# Shaping a minibinder against the edge of a MazF strand

A protein's exposed strand edge poses a double chemical problem: its backbone wants precisely aligned hydrogen-bond partners, while the side chains around it must be covered without being crowded. Here that edge belongs to MazF, a toxin and transcriptional modulator from the Bacteroidota/Chlorobiota group. All structures below are computed, so every effect on binding is a prediction rather than a measurement.

Target: MKSGNIVLIPLPQSDSTIKRRPALLLKQMPPFNDWLLCGISTQIQQKVDGFDRLLESDANYFPQTGLQRTSLIRLGFLAVVPKIQIIGSIGEIPDELLKELLQTLSDFIQPV

Starting 68-residue minibinder: SSLEERKREARERVERMAEETGARSARLAFLENGPMLVLDFPPPDEARGRAALTAFMRMAYEILRRLQ

A model of the two together, with the target as the first chain:
């Protein structure tokens, strides 16, 4: 597994059920190599312009993602999980897109 | 037990962080294969969003390390 992989994680719902949801691996966290990841949603109306990124089903890289339909990378939906909680990889995004997403998140953290 | 008490205290810290920073939610879930720390924040005013994300990253390091 590496940054830029799209993986399945068990995500608890508000009703206490657990659903397997896609997520994007962003970065391994020192010192224990837990994964920082962000959620992927089909609720594309939730997109925050200039922050979230749309993965369009007609993009040339889309078959490599393992996703079934146009989806939204939500950078405001973050999780830190031990590696053992990652069920498996279903695909990946291009390295350039990963760099753009990490830059967006990094710029948001930095003081103005 | 000491472990169950530490889990409760950690969950409460995470939820309080969400309230203090204005995040939509923050959760510490204990799943079959270990803990998971989750943050969901709305499109923020920039200062609140930055505070929430900074606190989240700090708490992820502290909490997950202590519960291993």
């Amino acid at each position: 597994m590496k940054s830029g992989n799209i993986v399945l994680i068990p995500l608890p719902q508000s009703d206490s059920t657990i659903k397997r949801r896609p997520a994007l691996l962003l970065k391994q966290m020192p010192p224990f190599n837990d994964w920082l990841l962000c959620g992927i949603s089909t609720q594309i109306q939730q997109k925050v312009d200039g922050f979230d990124r749309l993965l369009e089903s007609d993009a040339n890289y889309f078959p490599q993602t393992g996703l079934q339909r146009t989806s939204l990378i939500r950078l405001g939906f973050l999780a830190v999980v031990p590696k053992i909680q990652i069920i498996g990889s279903i695909g990946e995004i291009p390295d350039e897109l990963l760099k753009e997403l990490l830059q967006t998140l990094s710029d948001f953290i930095q003081p103005v | 037990s000491s472990l169950e008490e530490r889990k409760r205290e950690a969950r409460e810290r995470v939820e309080r962080m969400a309230e203090e920073t204005g995040a939509r939610s923050a959760r510490l879930a204990f799943l079959e294969n270990g803990p998971m720390l989750v943050l969901d924040f709305p499109p923020p005013d920039e200062a609140r969003g930055r505070a929430a994300l900074t606190a989240f990253m700090r708490m992820a390091y502290e909490i997950l390390r202590r519960l291993q």

The binder lays its second strand along the target's edge and its second helix alongside. All mutations are in the binder, and each mutant is built on and compared with the working design, the best so far.

## The paired strand and the helix beside it

Val38Thr/Met57Leu alters a strand residue resting on target Phe77 and a helix residue touching target Met29 and Leu36. As I read the prediction, this is a large gain for binding. Thr38 now meets target Ala79, and Leu57 keeps only target Leu36. Threonine preserves the branching that suits strands and leucine is less flexible than methionine, but either could be responsible. This becomes the working design.

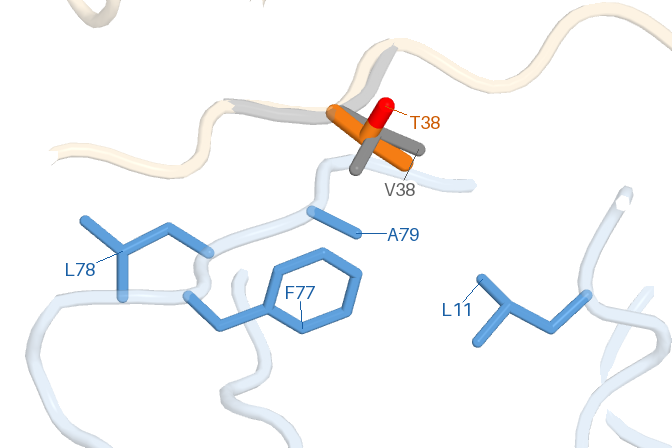
Val38Thr beside target Phe77 and Ala79, with the old side chain gray, the new one orange and target residues blue. Here and below, any dashes link polar atoms that lie close in one sampled model; the text counts only contacts that most of the models share.

Arg50Tyr/Gln68Asn changes a helix arginine lying against target Ile109 and Pro111, and the final residue, which touches target Phe32. With these mutations, the binder is predicted to bind much worse. Tyr50 keeps those neighbors and adds target Gln110, while Asn68 leaves target Phe32 and only grazes Pro82. Lost charge or shortened reach may outweigh the extra packing.

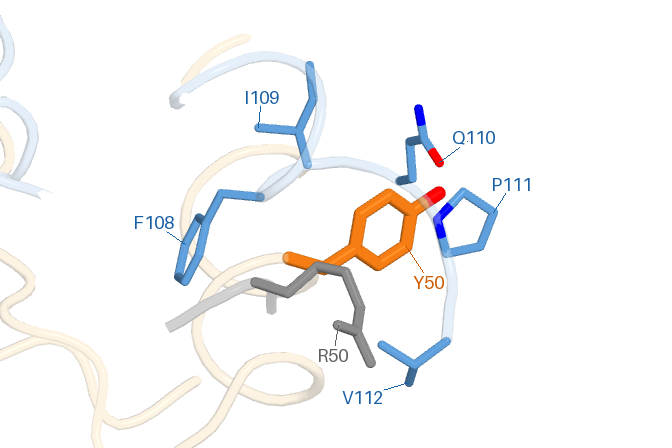
Arg50Tyr near target Ile109, Gln110 and Pro111.

In Leu37Met/Phe56Ser, the leucine pairs its backbone with target Val80, and the phenylalanine covers target Leu78, Ala79 and Val80. We'd expect binding far weaker than the working design's. No reliable complex emerges. Serine plausibly leaves a hydrophobic hole, although Met37 may contribute.

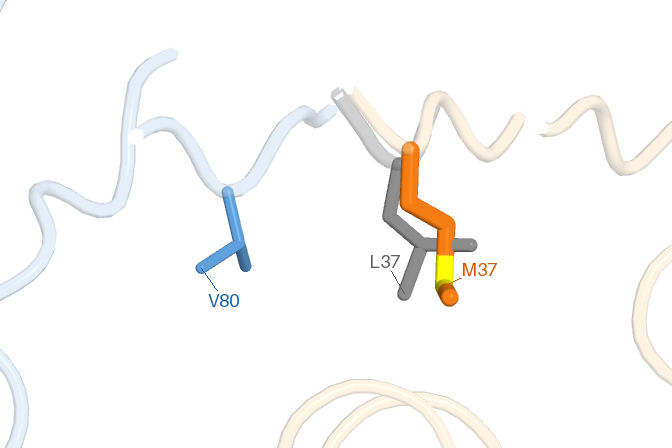
Leu37Met opposite target Val80.

## The loops at either end of the strand

Asn33Gly/Gly49Ile replaces a loop residue touching target Ile84 and Gln85, and a helix glycine that just brushes target Phe108. The binder's modeled hold becomes much weaker. Ile49 reaches target Phe51 and Phe108, but binder Phe41 loses both, suggesting displacement. At the other end, Gly33 makes little contact and binder Pro35 loses its backbone hydrogen bond to target Gln85.

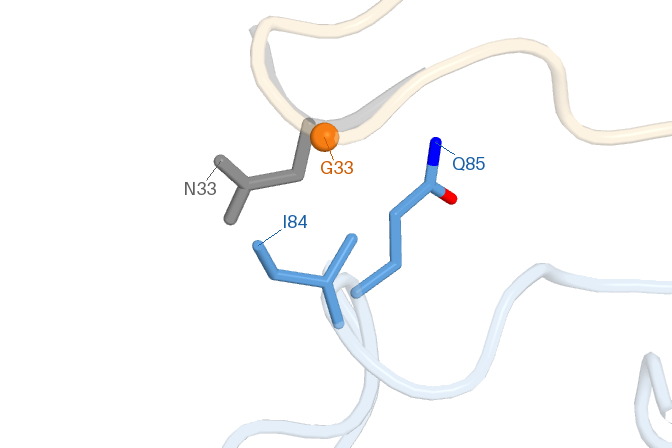
Asn33Gly beside target Ile84 and Gln85.

Phe41Val/Phe56Leu shrinks the ring covering target Leu78 to Val80, along with loop residue Phe41, which sits against target Phe51, Gly76 and Phe108 and pairs with the Gly76 backbone. The model expects binding to fall steeply. It finds no convincing placement, perhaps because the smaller side chains cannot fill the space the rings occupied.

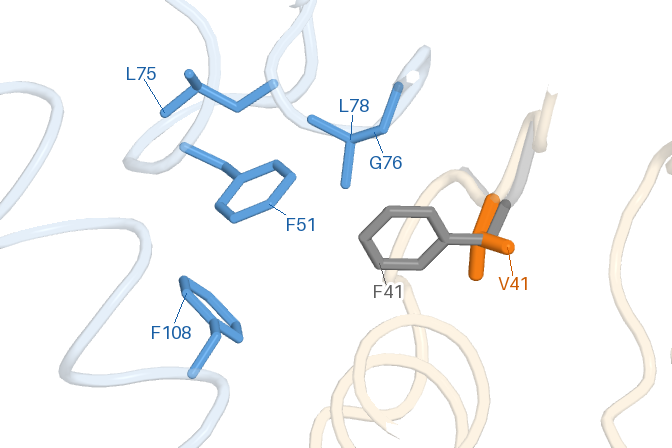
Phe41Val among target Phe51, Gly76 and Phe108.

Leu37Pro acts alone on the backbone partner of target Val80. The computed verdict is detrimental. A backbone hydrogen bond to that valine survives, but binder Leu31 and Asn33 lose target Gln85, and binder Gln68 loses target Phe32. Proline has no amide hydrogen and restricts the backbone, so it probably distorts the strand.

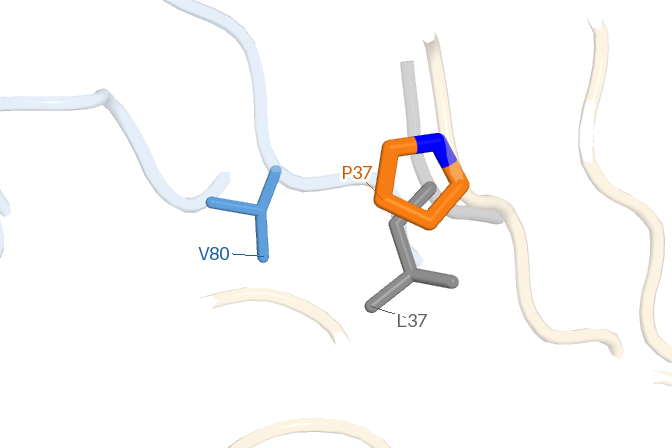
Leu37Pro opposite target Val80.

Leu37Phe/Phe56Leu exchanges side chains between that same backbone partner and the position covering target Leu78 to Val80. To my eye, the prediction is a heavy loss for binding. The complex cannot be modeled with confidence. Moving the ring apparently fails to replace it, though either change could be the cause.

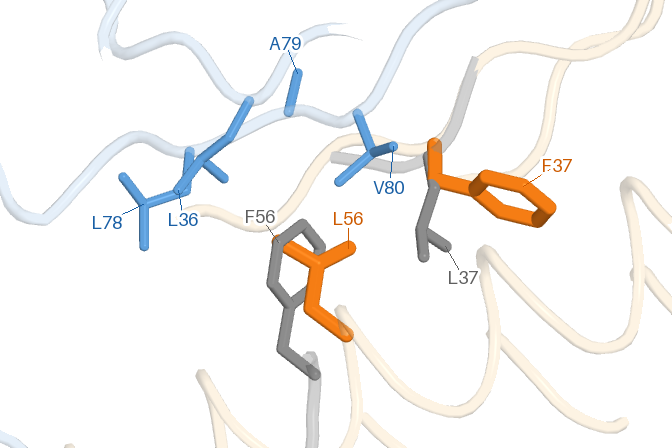
Leu37Phe/Phe56Leu with target Leu78, Ala79 and Val80.

Leu31Met changes a loop residue nestled against target Pro10, Pro12 and Gln85. If it is made, the binder is predicted to bind about equally well. Methionine touches the same residues, suggesting that either medium-sized hydrophobic chain will do. The working design keeps leucine.

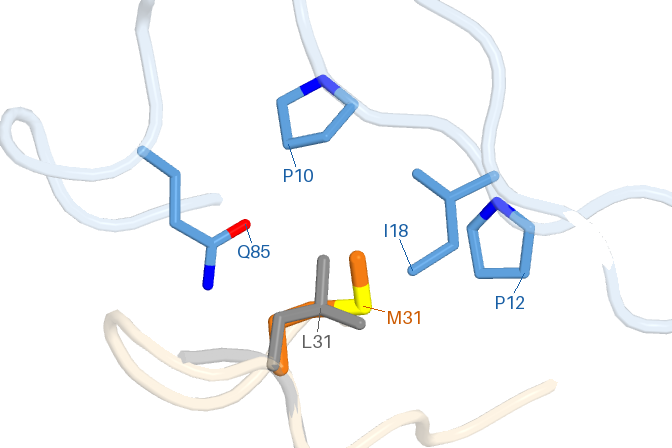
Leu31Met near target Pro10, Pro12 and Gln85.

## The hydrophobic surfaces flanking the strand

Met36Phe/Leu57Met enlarges a strand residue touching target Ile9, Pro12 and Val81, and restores methionine against target Leu36. We'd expect much weaker binding than the working design's. Phe36 trades target Pro12 for Pro10, Leu11 and Gln85, while binder Asn33 loses that glutamine. Met57 regains target Met29. The ring may crowd its site, but the reversion could also be costly.

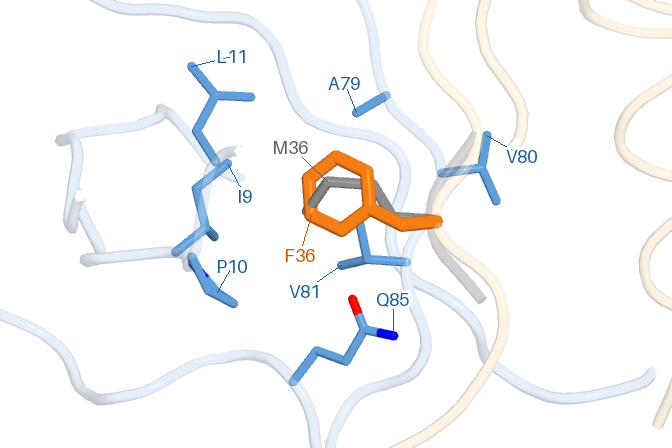
Met36Phe among target Ile9, Pro10, Leu11, Val81 and Gln85.

Gly49Met adds a side chain where glycine only skims target Phe108. The predicted hold is weaker. Met49 contacts target Phe51 and Phe108, while binder Phe41 loses the latter. As with isoleucine, the newcomer seems to compete for space that the ring already uses well.

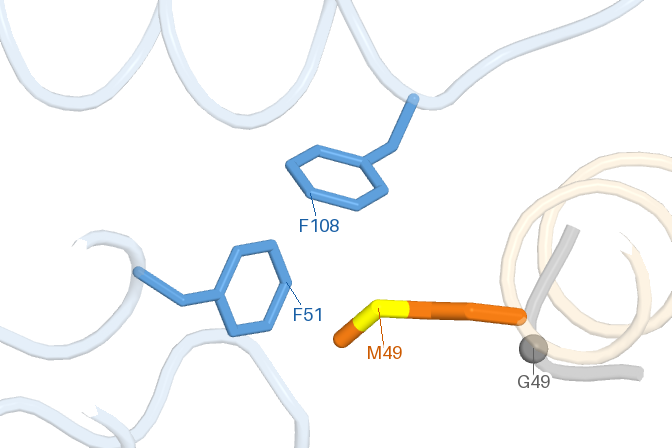
Gly49Met beside target Phe51 and Phe108.

Leu37Arg/Leu64Phe changes two neighbors of target Val80, one paired with its backbone and one leaning on it from the helix. The model expects binding to drop sharply. No trustworthy arrangement results, so there are no contacts to show whether charge or bulk is to blame.

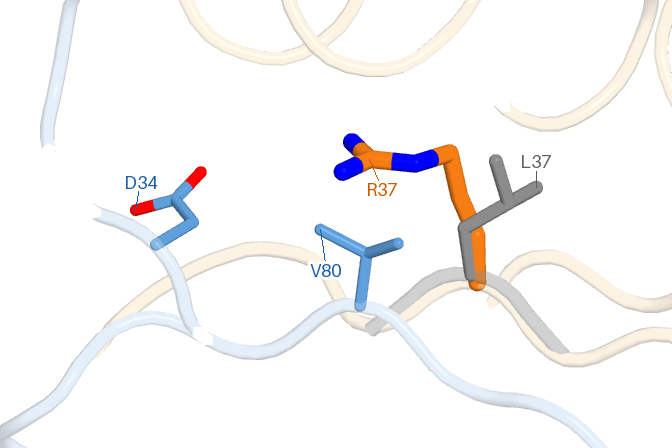
Leu37Arg near target Asp34 and Val80.

Met36Phe/Phe41Ile puts a ring at the position touching target Ile9, Pro12 and Val81, and removes the one against target Phe51 and Phe108. The computed verdict is strongly detrimental. Ile41 keeps target Gly76 and Phe108 but loses Phe51. Phe36 adds target Pro10 and Leu11, and binder Asn33 again loses target Gln85. Crowding at one end may compound underfilling at the other.

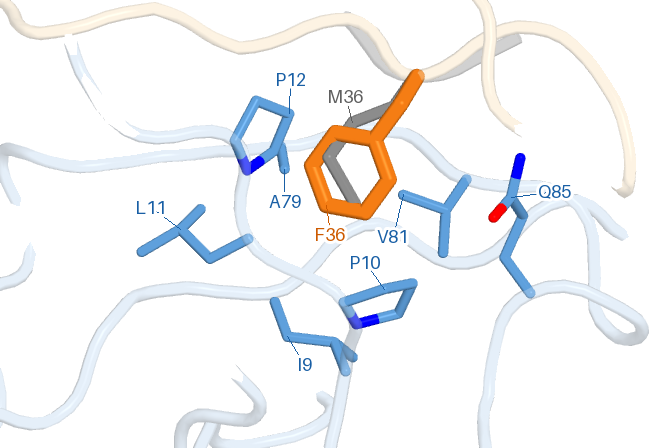
Met36Phe among target Ile9, Pro10, Leu11, Pro12 and Val81.

Phe41Leu/Gly49Asn alters both that ring and the glycine at the fringe of target Phe108. I read this as a predicted loss for binding. Leu41 retains the backbone pairing with target Gly76 but reaches neither target phenylalanine, and Asn49 adds almost nothing. Backbone pairing alone seems a poor substitute for aromatic packing.

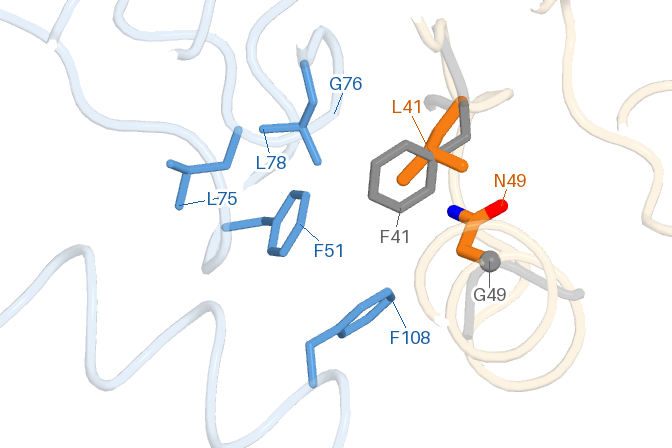
Phe41Leu/Gly49Asn near target Phe51, Gly76 and Phe108.

## Polar residues and the strand's side chains

Asp40Glu/Ala60Phe lengthens a strand residue that forms a salt bridge with target Arg74 and touches Phe77, and enlarges a helix alanine against target Val80. With both made, the binder is expected to bind far worse. Glu40 preserves its contacts. Phe60 adds target Asp34, but binder Leu64 loses target Val80 and binder Gln68 loses target Phe32. The ring probably props the helix away, although it is not tested alone.

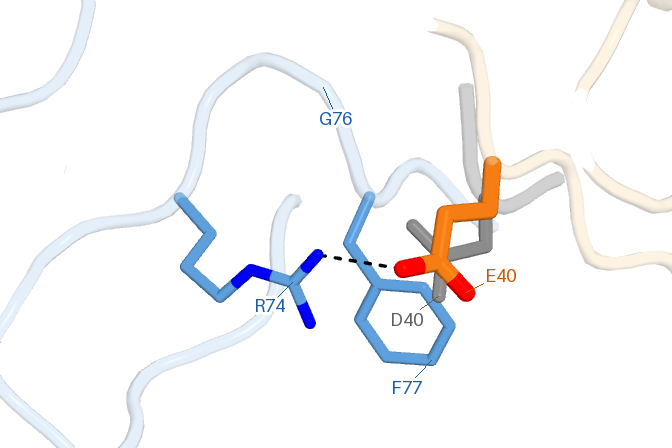
Asp40Glu with target Arg74 and Phe77.

Arg65Ala trims a helix residue lying against target Phe32. We'd expect binding on par with the working design's. Alanine still touches that ring, suggesting that the arginine's charged tip matters little. Binder Glu46 also loses target Phe108, without evident cost. The mutation is not carried forward.

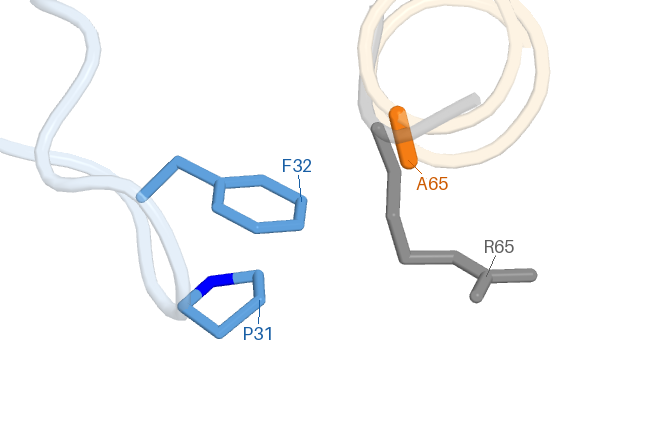
Arg65Ala beside target Pro31 and Phe32.

Leu39Asn changes the strand residue whose backbone pairs with target Leu78. The modeled hold is far weaker, and no dependable complex is found. Asparagine is polar and poorly suited to strands, so it may unsettle both the pairing and the packing around it.

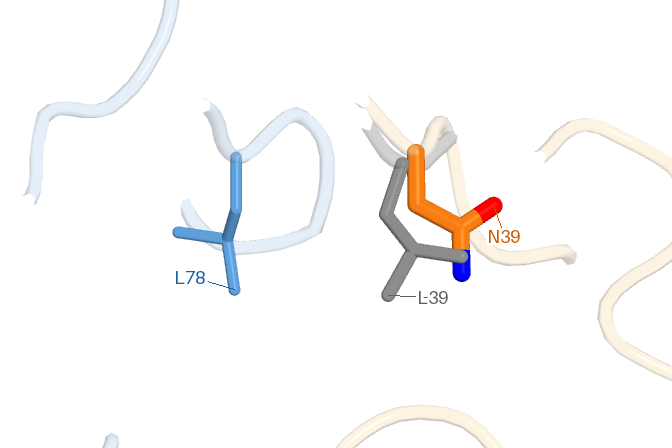
Leu39Asn opposite target Leu78.

Met36Gln puts an amide where methionine touches target Ile9, Pro12 and Val81. The model expects binding to rise. Gln36 keeps target Val81 and hydrogen-bonds to target Gln85 and the backbone of target Pro10, although binder Leu31 loses Gln85. A similarly slender chain that satisfies nearby polar groups likely explains the gain. This becomes the working design.

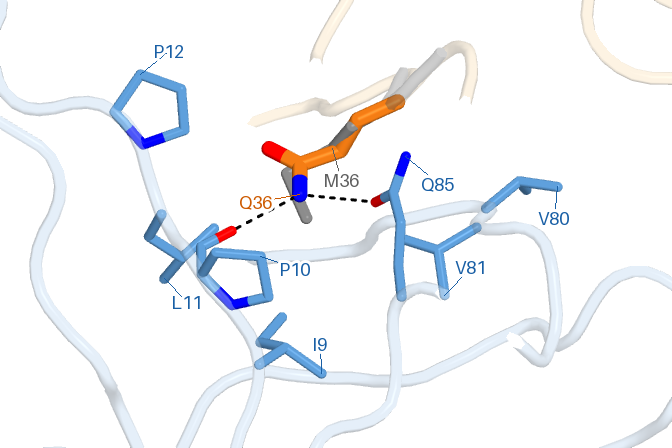
Met36Gln among target Pro10, Val81 and Gln85.

Leu53Val/Thr54Val changes a helix residue against target Leu78 and Ile109, and its neighbor, which only grazes that isoleucine. The computed verdict is beneficial. Val53 keeps its partners and adds target Phe108, while Val54 stays peripheral. The shorter chain at 53 may let the helix settle closer, but the mutations are not separated. Both are kept.

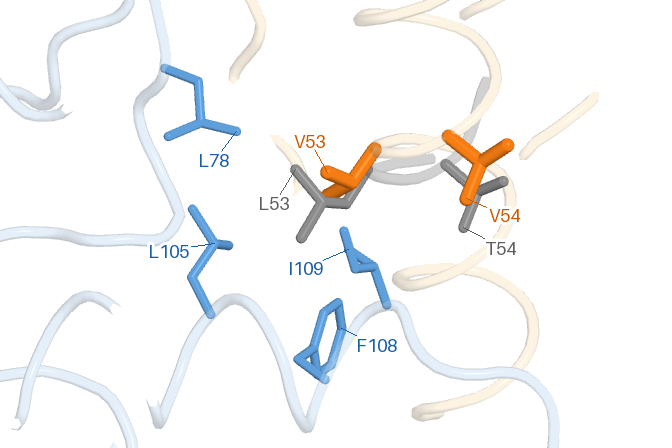
Leu53Val/Thr54Val near target Leu78, Phe108 and Ile109.

## What this target wants

The best design carries Met36Gln/Val38Thr/Leu53Val/Thr54Val/Met57Leu. Its interface is confidently modeled, and it is predicted to bind far better than the start.

Final sequence: SSLEERKREARERVERMAEETGARSARLAFLENGPQLTLDFPPPDEARGRAAVVAFLRMAYEILRRLQ

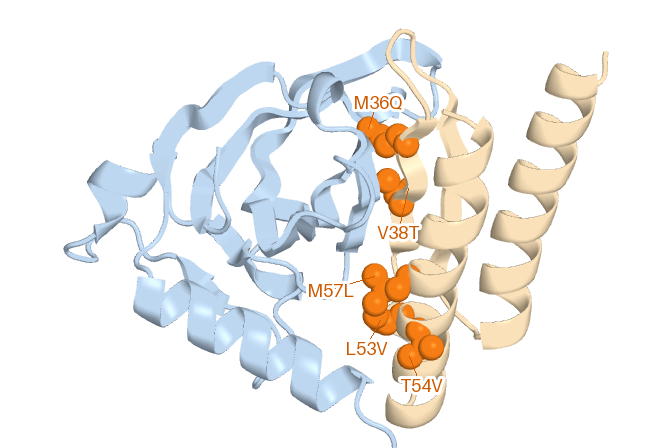
The final complex, with the target pale blue, the binder pale orange and side chains that differ from the start as orange spheres.

The predictions favor an undistorted strand, with binder Leu37, Leu39 and Phe41 pairing with the backbones of target Val80, Leu78 and Gly76. They favor aromatic rings at binder 41, against target Phe51 and Phe108, and at 56, over target Leu78 to Val80, though both were only changed alongside other mutations. Binder 36 suits a slender amide that reaches target Pro10 and Gln85.

The best design also keeps binder Asp40 paired with target Arg74, and Arg50 along target Ile109 to Pro111. Thr38 and compact hydrophobic residues at 53, 54 and 57 are favored in their tested pairs, while binder 31 accepts methionine and 65 accepts alanine.

The predictions argue against proline at binder 37, asparagine at 39 and added bulk at 49, and less directly against rings at 36 and 60. Extra contacts appear to be worth little when they displace ones already in place.